# Reshaping a nanobody interface on a peptidylprolyl isomerase

Target, a peptidylprolyl isomerase from an FCB group organism (possibly one domain of it): MRAAHIVVDNEALAEVLLTKAKAGADFSLLARTHSKDPSGSDGGDLGPFKPGDLIPAFEQLVQSLAPGDVGGALKTPRGFHVIKRIY

Starting binder, a nanobody (VHH): QVKLEESGGGLVQAGGSLRLSCAASGSRFDYYDMGWFRQAPGKEREFVADIDDDGSETYYADSVKGRFTIYRDNYKNTVYLQMNSLKPEDTAVYYCNARNYLYTKQYWGQGTQVTVSS

Predicted starting complex, target first:
């Protein structure tokens, strides 16, 4: 699997970004613009991962998405995640 | 995915100083919170110091506060532990650690021995 994410501190902003991403906005640009995570400079891209590499809640959400789809917002201790499944 | 290599350990007299280095190889050093742990003979590995991925926050065990300083250079992919006012109780193998909150796997170095003589 491969996914990208955007992490923000504000739930309302996360919902706005989720809506924009689902409507076809450039996910990479949204991540570079808004994400507080270090991956934001890479368009939020986490690279390939296998089952068990990431925390269960994140992986379960990615598994629930078709490739190219966007989901969330997922709450973690670091904030609210908007998540795109790449494959 | 990250390989860690510690250096800078050795024998030092009480009251002395050492600087440990941990060089990381692999991608995206700036993704990782970095830390130092130590293990004395017959004891469990214990936390020493930690630094956030961007260097903005540092954390220390009570036993080392005011004596040890952790810092990082993301350009050199290296985290350091400056150890001052060393005590015999600081004698241990010191391990470098890397982790990211989203990943289940942590990475450990092979360790470097620090011996503090009275």
């Amino acid at each position: 699997m491969r996914a990208a994410h955007i992490v923000v501190d504000n739930e309302a902003l996360a919902e706005v970004l989720l809506t924009k991403a689902k409507a076809g906005a450039d996910f990479s640009l949204l991540a570079r613009t808004h994400s507080k995570d270090p991956s934001g400079s890479d368009g939020g891209d986490l690279g390939p991962f296998k089952p068990g590499d990431l925390i269960p809640a994140f992986e379960q959400l990615v598994q629930s998405l078709a490739p190219g789809d966007v989901g969330g917002a997922l709450k973690t201790p670091r904030g609210f995640h908007v998540i795109k499944r790449i494959y | 995915q990250v390989k860690l290599e510690e250096s800078g350990g050795g024998l030092v007299q009480a009251g002395g100083s050492l600087r440990l280095s941990c060089a990381a190889s692999g991608s995206r050093f700036d993704y990782y919170d970095m830390g130092w742990f130590r293990q004395a003979p017959g004891k469990e590995r214990e936390f020493v110091a930690d630094i956030d991925d961007d260097g903005s926050e540092t954390y220390y065990a009570d036993s080392v506060k005011g004596r040890f300083t952790i810092y990082r250079d993301n350009y050199k992919n290296t985290v350091y532990l400056q150890m001052n006012s060393l005590k015999p109780e600081d004698t241990a193998v010191y391990y470098c650690n890397a982790r990211n909150y989203l990943y289940t796997k942590q990475y450990w170095g092979q360790g470097t021995q620090v011996t503090v003589s009275s």

Peptidylprolyl isomerases speed the cis-trans isomerization of the peptide bonds that precede proline. No binding was measured here: the structures, and every effect described, are output from a prediction model. Residues are numbered sequentially along each chain as shown.

## The site at the start

The nanobody approaches mainly through CDR1 and CDR3, and most of the target residues it meets lie in loops. The surface is mixed. D37, D42 and D53 supply negative charge, R78 supplies positive charge, and L46, L54, I55 and F58 form a greasy stretch.

In CDR1, binder R28 forms a salt bridge with target D42, binder D33 forms one with target R78, and binder Y31 lies against P38 and S39. In CDR3, binder Y101 hydrogen-bonds to D37 and packs on R78 and H81. Binder L102 sits on L46, I55 and F58, and its backbone pairs with that of I55. Binder Y103 rests on L54. The side chain of binder T104 hydrogen-bonds to the backbone of G52 and D53, while its own backbone pairs with D53.

Each round below applies two mutations to the parent sequence, the best design so far.

## CDR3 against D37, R78 and the greasy stretch

Round 1 tests Y101R with L102Y. Per the run, the pair appears to compromise binding severely, and the parent sequence stays. Y101 had bonded to D37 and packed on R78 and H81, while L102 had filled the greasy stretch. The model finds no dependable placement for the variant, so its new contacts cannot be read. A likely factor is that R101 brings positive charge towards R78, but the two mutations are not separated.

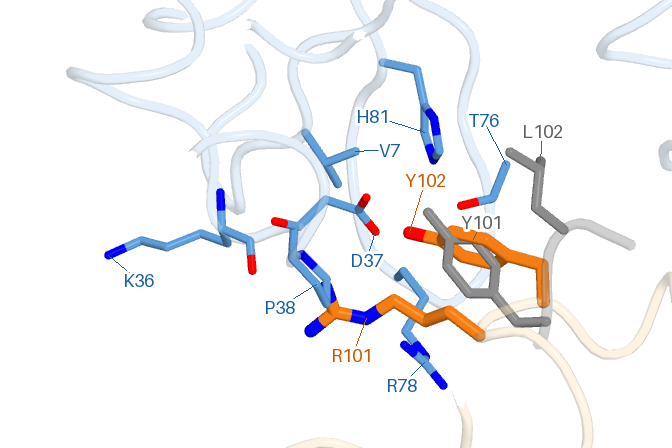
Y101R and L102Y laid onto the earlier design's pose, with the old side chains in gray, the new ones in orange and target residues including D37, R78 and H81 in blue. These views use one predicted model apiece and draw its polar contacts as dashes; a bond that most other predictions lack is treated as absent in the text.

Round 2 tests D53N, in CDR2, with N100Y, in CDR3. With both in place, the binder is expected to bind more tightly, and the pair becomes the parent sequence. Residue 53 only grazes P38 before and after. N100 had no steady contact, whereas Y100 hydrogen-bonds to D37 and packs on D37 and L46. R28 also shifts, giving up its salt bridge with D42 for a hydrogen bond to the backbone of L46. The new aromatic contact probably helps, though D53N cannot be excluded as a contributor.

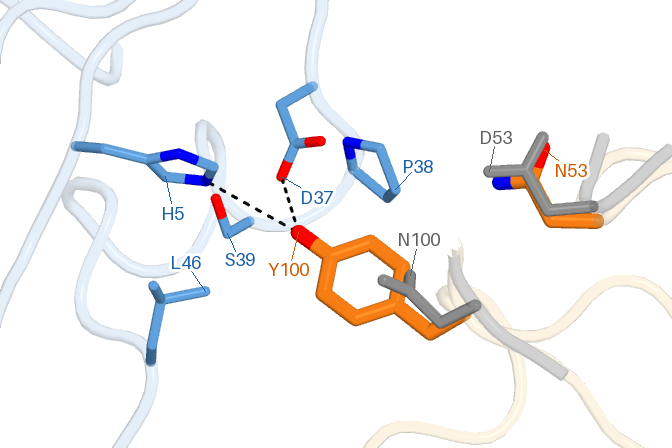
N100Y and D53N, with target residues H5, D37, P38, S39 and L46.

Round 3 tests Y31L with Y101R. Note on this pair: predicted binding goes down by a wide margin, so the parent sequence is unchanged. Y31 had packed on P38 and S39 and hydrogen-bonded to D42, and Y101 had held D37, R78 and H81. No trustworthy pose replaces these contacts. Leucine cannot make a side-chain hydrogen bond, which may cost the binder its link to D42. R101 appears here for a second time, again with a partner, so its own share remains unknown.

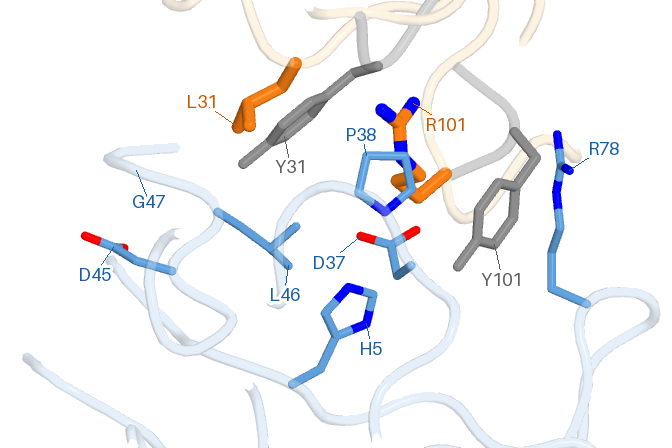
Y31L and Y101R, with target residues including D37, P38, D45, L46 and R78.

Round 4 tests Y100I with L102I. If the pair is engineered into this binder, the target is predicted to find it a looser partner, and the parent sequence is kept. I100 loses the hydrogen bond to D37 and has no steady contact of its own. I102 keeps L46, I55 and the backbone pairing, but no longer packs on L54 or F58. R28 loses its hydrogen bonds to the backbone of D45 and L46, and Y31 loses S39. Y103 gains a hydrogen bond to the L46 backbone, which evidently does not make up the difference. Isoleucine's lack of a polar group fits the loss at D37.

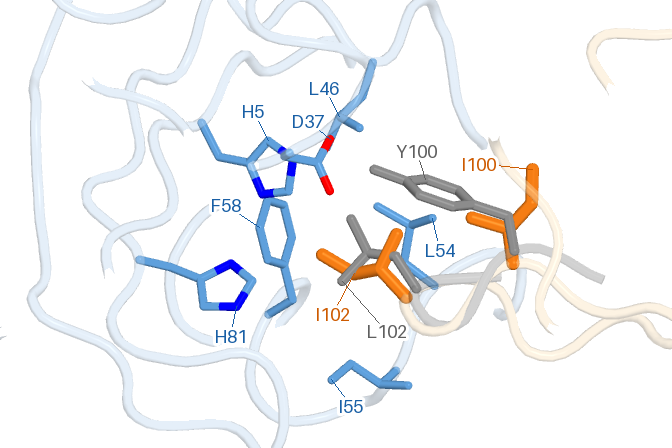
Y100I and L102I, with target residues including D37, L46, L54, I55 and F58.

## From CDR1 to the G52–I55 edge

Round 5 tests Y31D with T104L. According to the prediction, the pair makes the binder far worse at holding the target, and the parent sequence stands. Y31 had packed on P38 and S39 and bonded to D42. T104 had reached the backbone of G52 and D53 and packed on D53 and L54. The variant's pose is too uncertain to show what takes their place. D31 would set negative charge near D42, a plausible source of trouble, but the effect of T104L is hidden behind it.

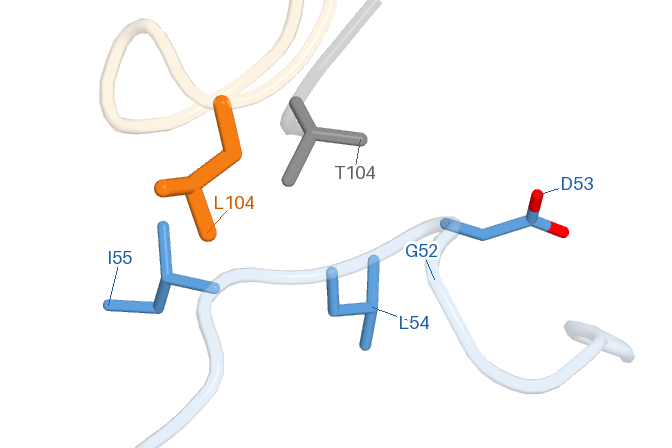
T104L laid onto the earlier design's pose, with target residues G52, D53, L54 and I55.

Round 6 tests D30S with T104I. Per the run, the pair appears to boost binding, and both mutations enter the parent sequence. Residue 30 makes only slight contact with P38 either way. I104 gives up the side-chain hydrogen bonds to G52 and D53, keeps the backbone pairing with D53, and now packs on L54 and I55. Nearby, R28 exchanges its backbone hydrogen bonds for a salt bridge with D45, and Y103 bonds to the backbone of L46. A greasy side chain plausibly suits L54 and I55, although D30S may also contribute.

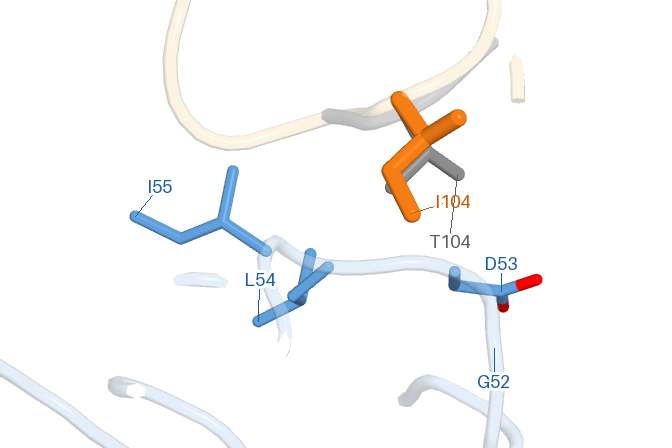
T104I, with target residues G52, D53, L54 and I55.

Round 7 tests R28L with Y101S. With this pair, the binder is expected to bind much less tightly, so neither mutation is carried forward. R28 had formed the salt bridge with D45 and packed on L46, despite sitting close to the like-charged R2. Y101 had its usual contacts with D37, R78 and H81. The prediction offers no reliable new arrangement. Leucine has no charge to pair with D45, and serine is too small to replace a tyrosine ring, so either change could do harm.

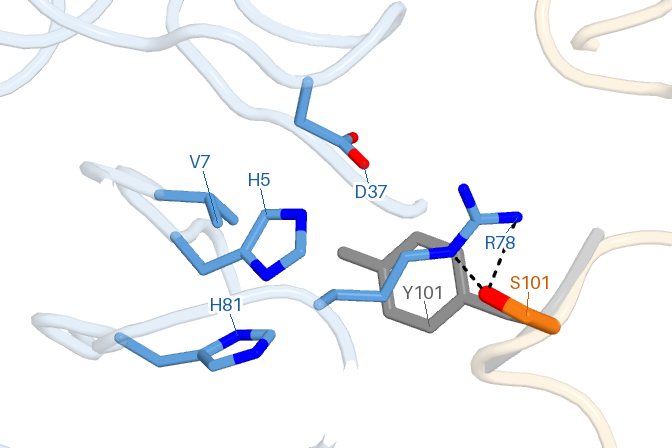
Y101S, with target residues H5, V7, D37, R78 and H81.

Round 8 tests Y101D with Y103I. Note on this pair: predicted binding goes down steeply, and the parent sequence remains. Y101 had bonded to D37 and packed on R78 and H81, while Y103 had bonded to the L46 backbone and packed on L54. Where the new side chains settle is unclear. D101 lacks the aromatic ring and would bring negative charge towards D37, which may outweigh any attraction to R78. The part played by Y103I is not isolated.

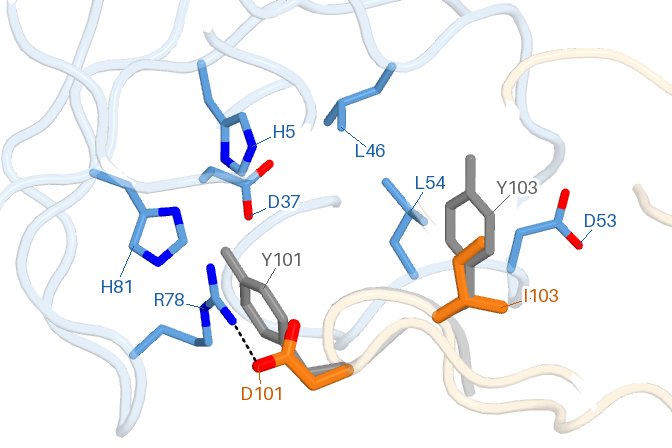
Y101D and Y103I, with target residues including D37, L46, L54, R78 and H81.

## The tyrosines and their neighbors

Round 9 tests Y31V with Y101L. If the pair is engineered into this binder, the target is predicted to find it a much looser partner, and the parent sequence holds. By now Y31 packs on P38, S39, D42, D45 and L46, and hydrogen-bonds to D42 and to the backbone of D45. Y101 still spans D37, R78 and H81. The variant yields no interpretable pose. Both replacements are greasy and lack a hydroxyl, so the hydrogen bonds of both tyrosines are probably forfeited.

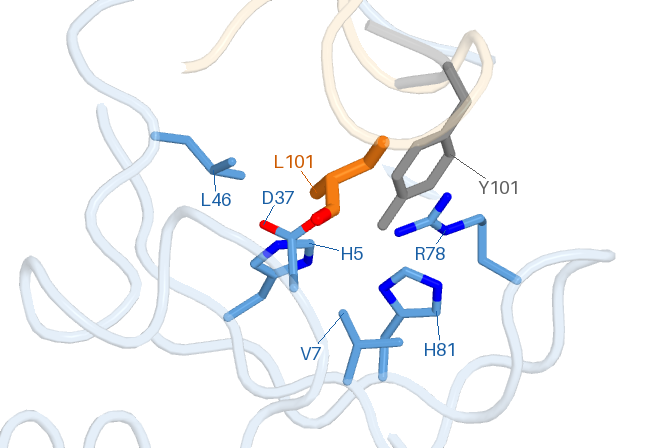
Y101L, with target residues H5, V7, D37, L46, R78 and H81.

Round 10 tests Y100L with Y103F. According to the prediction, the pair makes the binder markedly worse at holding the target, and the parent sequence is retained. Y100 had hydrogen-bonded to H5 and D37 and packed on D37, P38 and L46. Y103 had bonded to the L46 backbone and packed on L54. The new contacts are not resolved with any confidence. Neither new side chain can hydrogen-bond, which offers a simple partial explanation without showing which loss matters more.

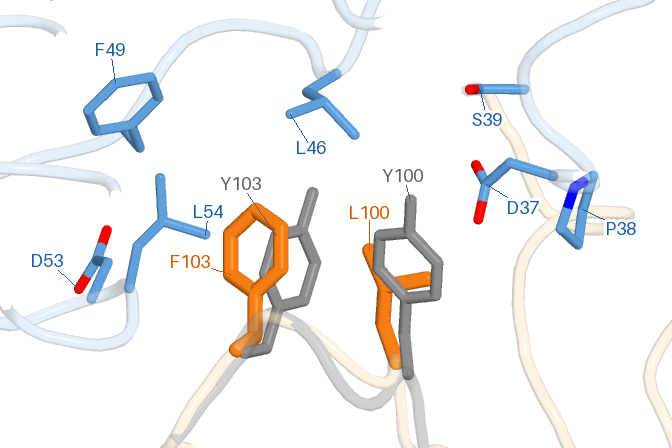
Y100L and Y103F, with target residues including D37, P38, L46, D53 and L54.

Round 11 tests Y31F with I104F. Per the run, the pair appears to compromise binding, and the parent sequence is not replaced. F31 still packs on P38, S39 and L46, but loses both hydrogen bonds and its packing on D42 and D45. F104 keeps the backbone pairing with D53, yet no longer packs on L54 or I55. R28 gains a hydrogen bond to the D45 backbone. Losing the tyrosine hydroxyl probably accounts for the missing bonds at D42 and D45, but F104 may be equally costly.

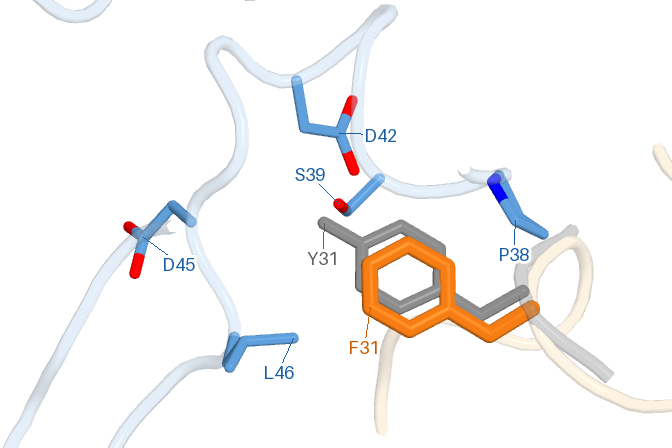
Y31F, with target residues P38, S39, D42, D45 and L46.

Round 12 tests Y101K with I104K. With these two lysines, the binder is expected to bind far less tightly, and the parent sequence continues. Y101 had served D37, R78 and H81, and I104 had packed on L54 and I55 beside its backbone pairing with D53. The model cannot place the variant convincingly. K101 would bring positive charge near R78, and K104 would set a charged group against greasy neighbors. Both are plausible penalties, and neither is tested alone.

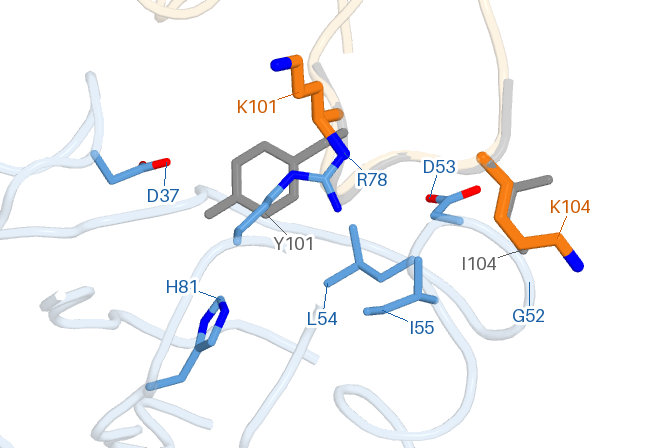
Y101K and I104K, with target residues including D37, D53, L54, I55, R78 and H81.

## Charge and ring at the edges

Round 13 tests Y31R with Y101W. Note on this pair: predicted binding goes down heavily, and the parent sequence survives. This time the contacts can be read. R31 forms a salt bridge with D42, keeps the hydrogen bond to the D45 backbone and packs on S39, but leaves P38 and L46. W101 retains the contacts with D37, R78 and H81. R28 loses its packing on L46 and Y100 its packing on P38, while L102 gains L54. Lost packing around CDR1 may contribute, but the contacts do not explain so large a drop.

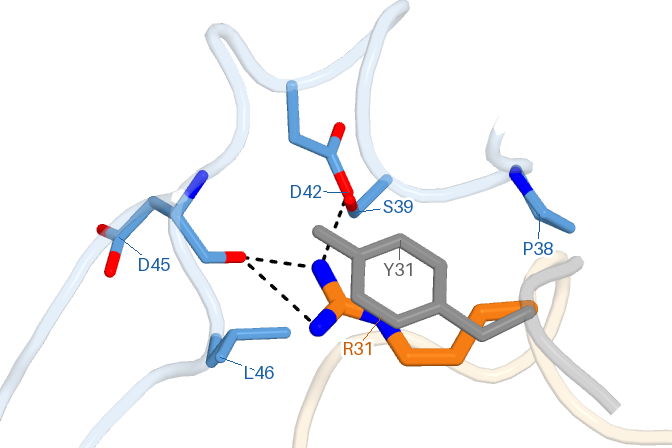
Y31R, with target residues P38, S39, D42, D45 and L46.

Round 14 tests Y100S with I104Q. If the pair is engineered into this binder, the target is predicted to find it a far looser partner, and the parent sequence persists. Y100 had bonded to H5 and D37 and packed on D37, P38 and L46, while I104 had covered L54 and I55. No firm pose emerges for the replacements. Serine is too small to supply the packing of a tyrosine, and glutamine is polar where the neighbors are greasy, so both may weaken the fit.

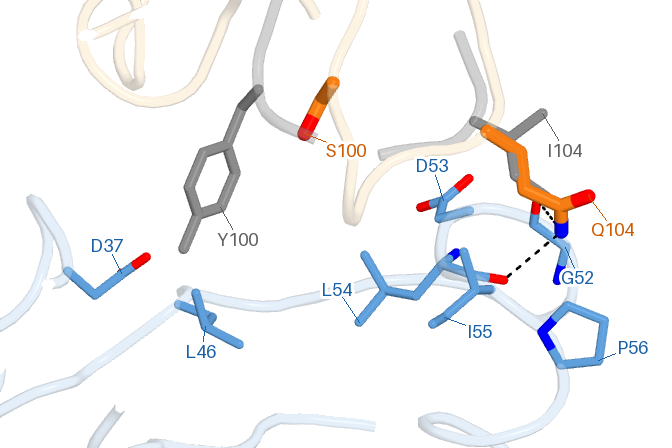
Y100S and I104Q, with target residues including D37, L46, D53, L54 and I55.

Round 15 tests N53P with Y103R. According to the prediction, the pair makes the binder better at holding the target, and it becomes the parent sequence. Residue 53 packs on P38 before and after. R103 gives up the hydrogen bond to the L46 backbone, keeps its packing on L54 and forms a salt bridge with D53. R28 adds a hydrogen bond to the D45 backbone. Pairing opposite charges at D53 is a reasonable explanation, though N53P could also have a share.

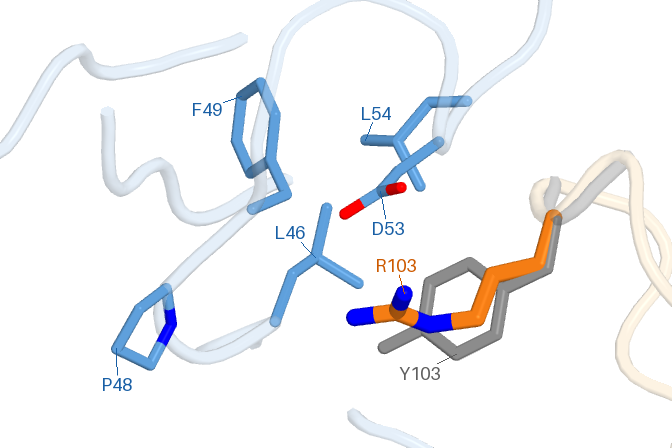
Y103R, with target residues L46, P48, F49, D53 and L54.

Round 16 tests Y101F with R103F. Per the run, the pair appears to compromise binding, and the parent sequence keeps its place. F101 still packs on R78 and H81 and adds H5, but loses the hydrogen bond to D37. F103 stays on L54 without the salt bridge to D53. Phenylalanine preserves a ring at both positions but supplies neither a hydroxyl nor a charge, which fits the two lost interactions. Their separate costs are unknown.

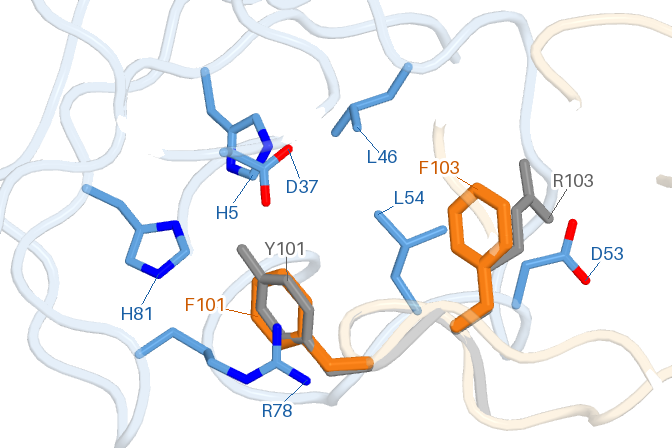
Y101F and R103F, with target residues including H5, D37, D53, L54, R78 and H81.

## The final design

The best design is therefore the one from round 15, which carries D30S, D53P, N100Y, Y103R and T104I relative to the start. It is predicted to bind far better than the starting design, with moderate confidence in the modelled interface.

Final binder: QVKLEESGGGLVQAGGSLRLSCAASGSRFSYYDMGWFRQAPGKEREFVADIDPDGSETYYADSVKGRFTIYRDNYKNTVYLQMNSLKPEDTAVYYCNARYYLRIKQYWGQGTQVTVSS

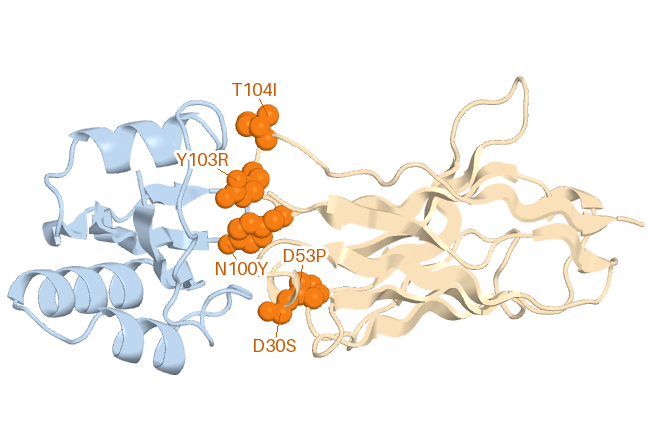
The whole final complex, with the target in pale blue, the binder in pale orange and the side chains that differ from the start as orange spheres.

## What this target wants from a binder

The predictions favor tyrosine at binder positions 31, 100 and 101, where a ring and a hydroxyl can work together. Y31 serves P38, L46, D42 and D45; Y100 serves H5, D37 and L46; Y101 serves D37, R78 and H81. Every replacement tried for these tyrosines sits in a losing pair, including phenylalanine at 31 and 101, so the trend is consistent but the individual costs are not known.

At 102, leucine suits the greasy stretch of L46, I55 and F58, and neither tyrosine nor isoleucine is favored in the pairs tried. At 104, isoleucine on L54 and I55 is the preferred choice. Phenylalanine, lysine and glutamine all appear in losing pairs there, and leucine remains unresolved because it came with Y31D.

Positive charge seems useful where it meets an acid: R28 near D45, and R103 near D53. The same charge is a doubtful choice at 101, close to R78. Positions 30 and 53 touch the target only lightly, around P38, and the benefit of changing them is unproven. Overall, the predictions favor keeping the tyrosines, matching greasy with greasy, and placing arginine opposite the acids. They advise against trading away hydrogen bonds or aromatic packing for side chains that can replace only part of what is lost.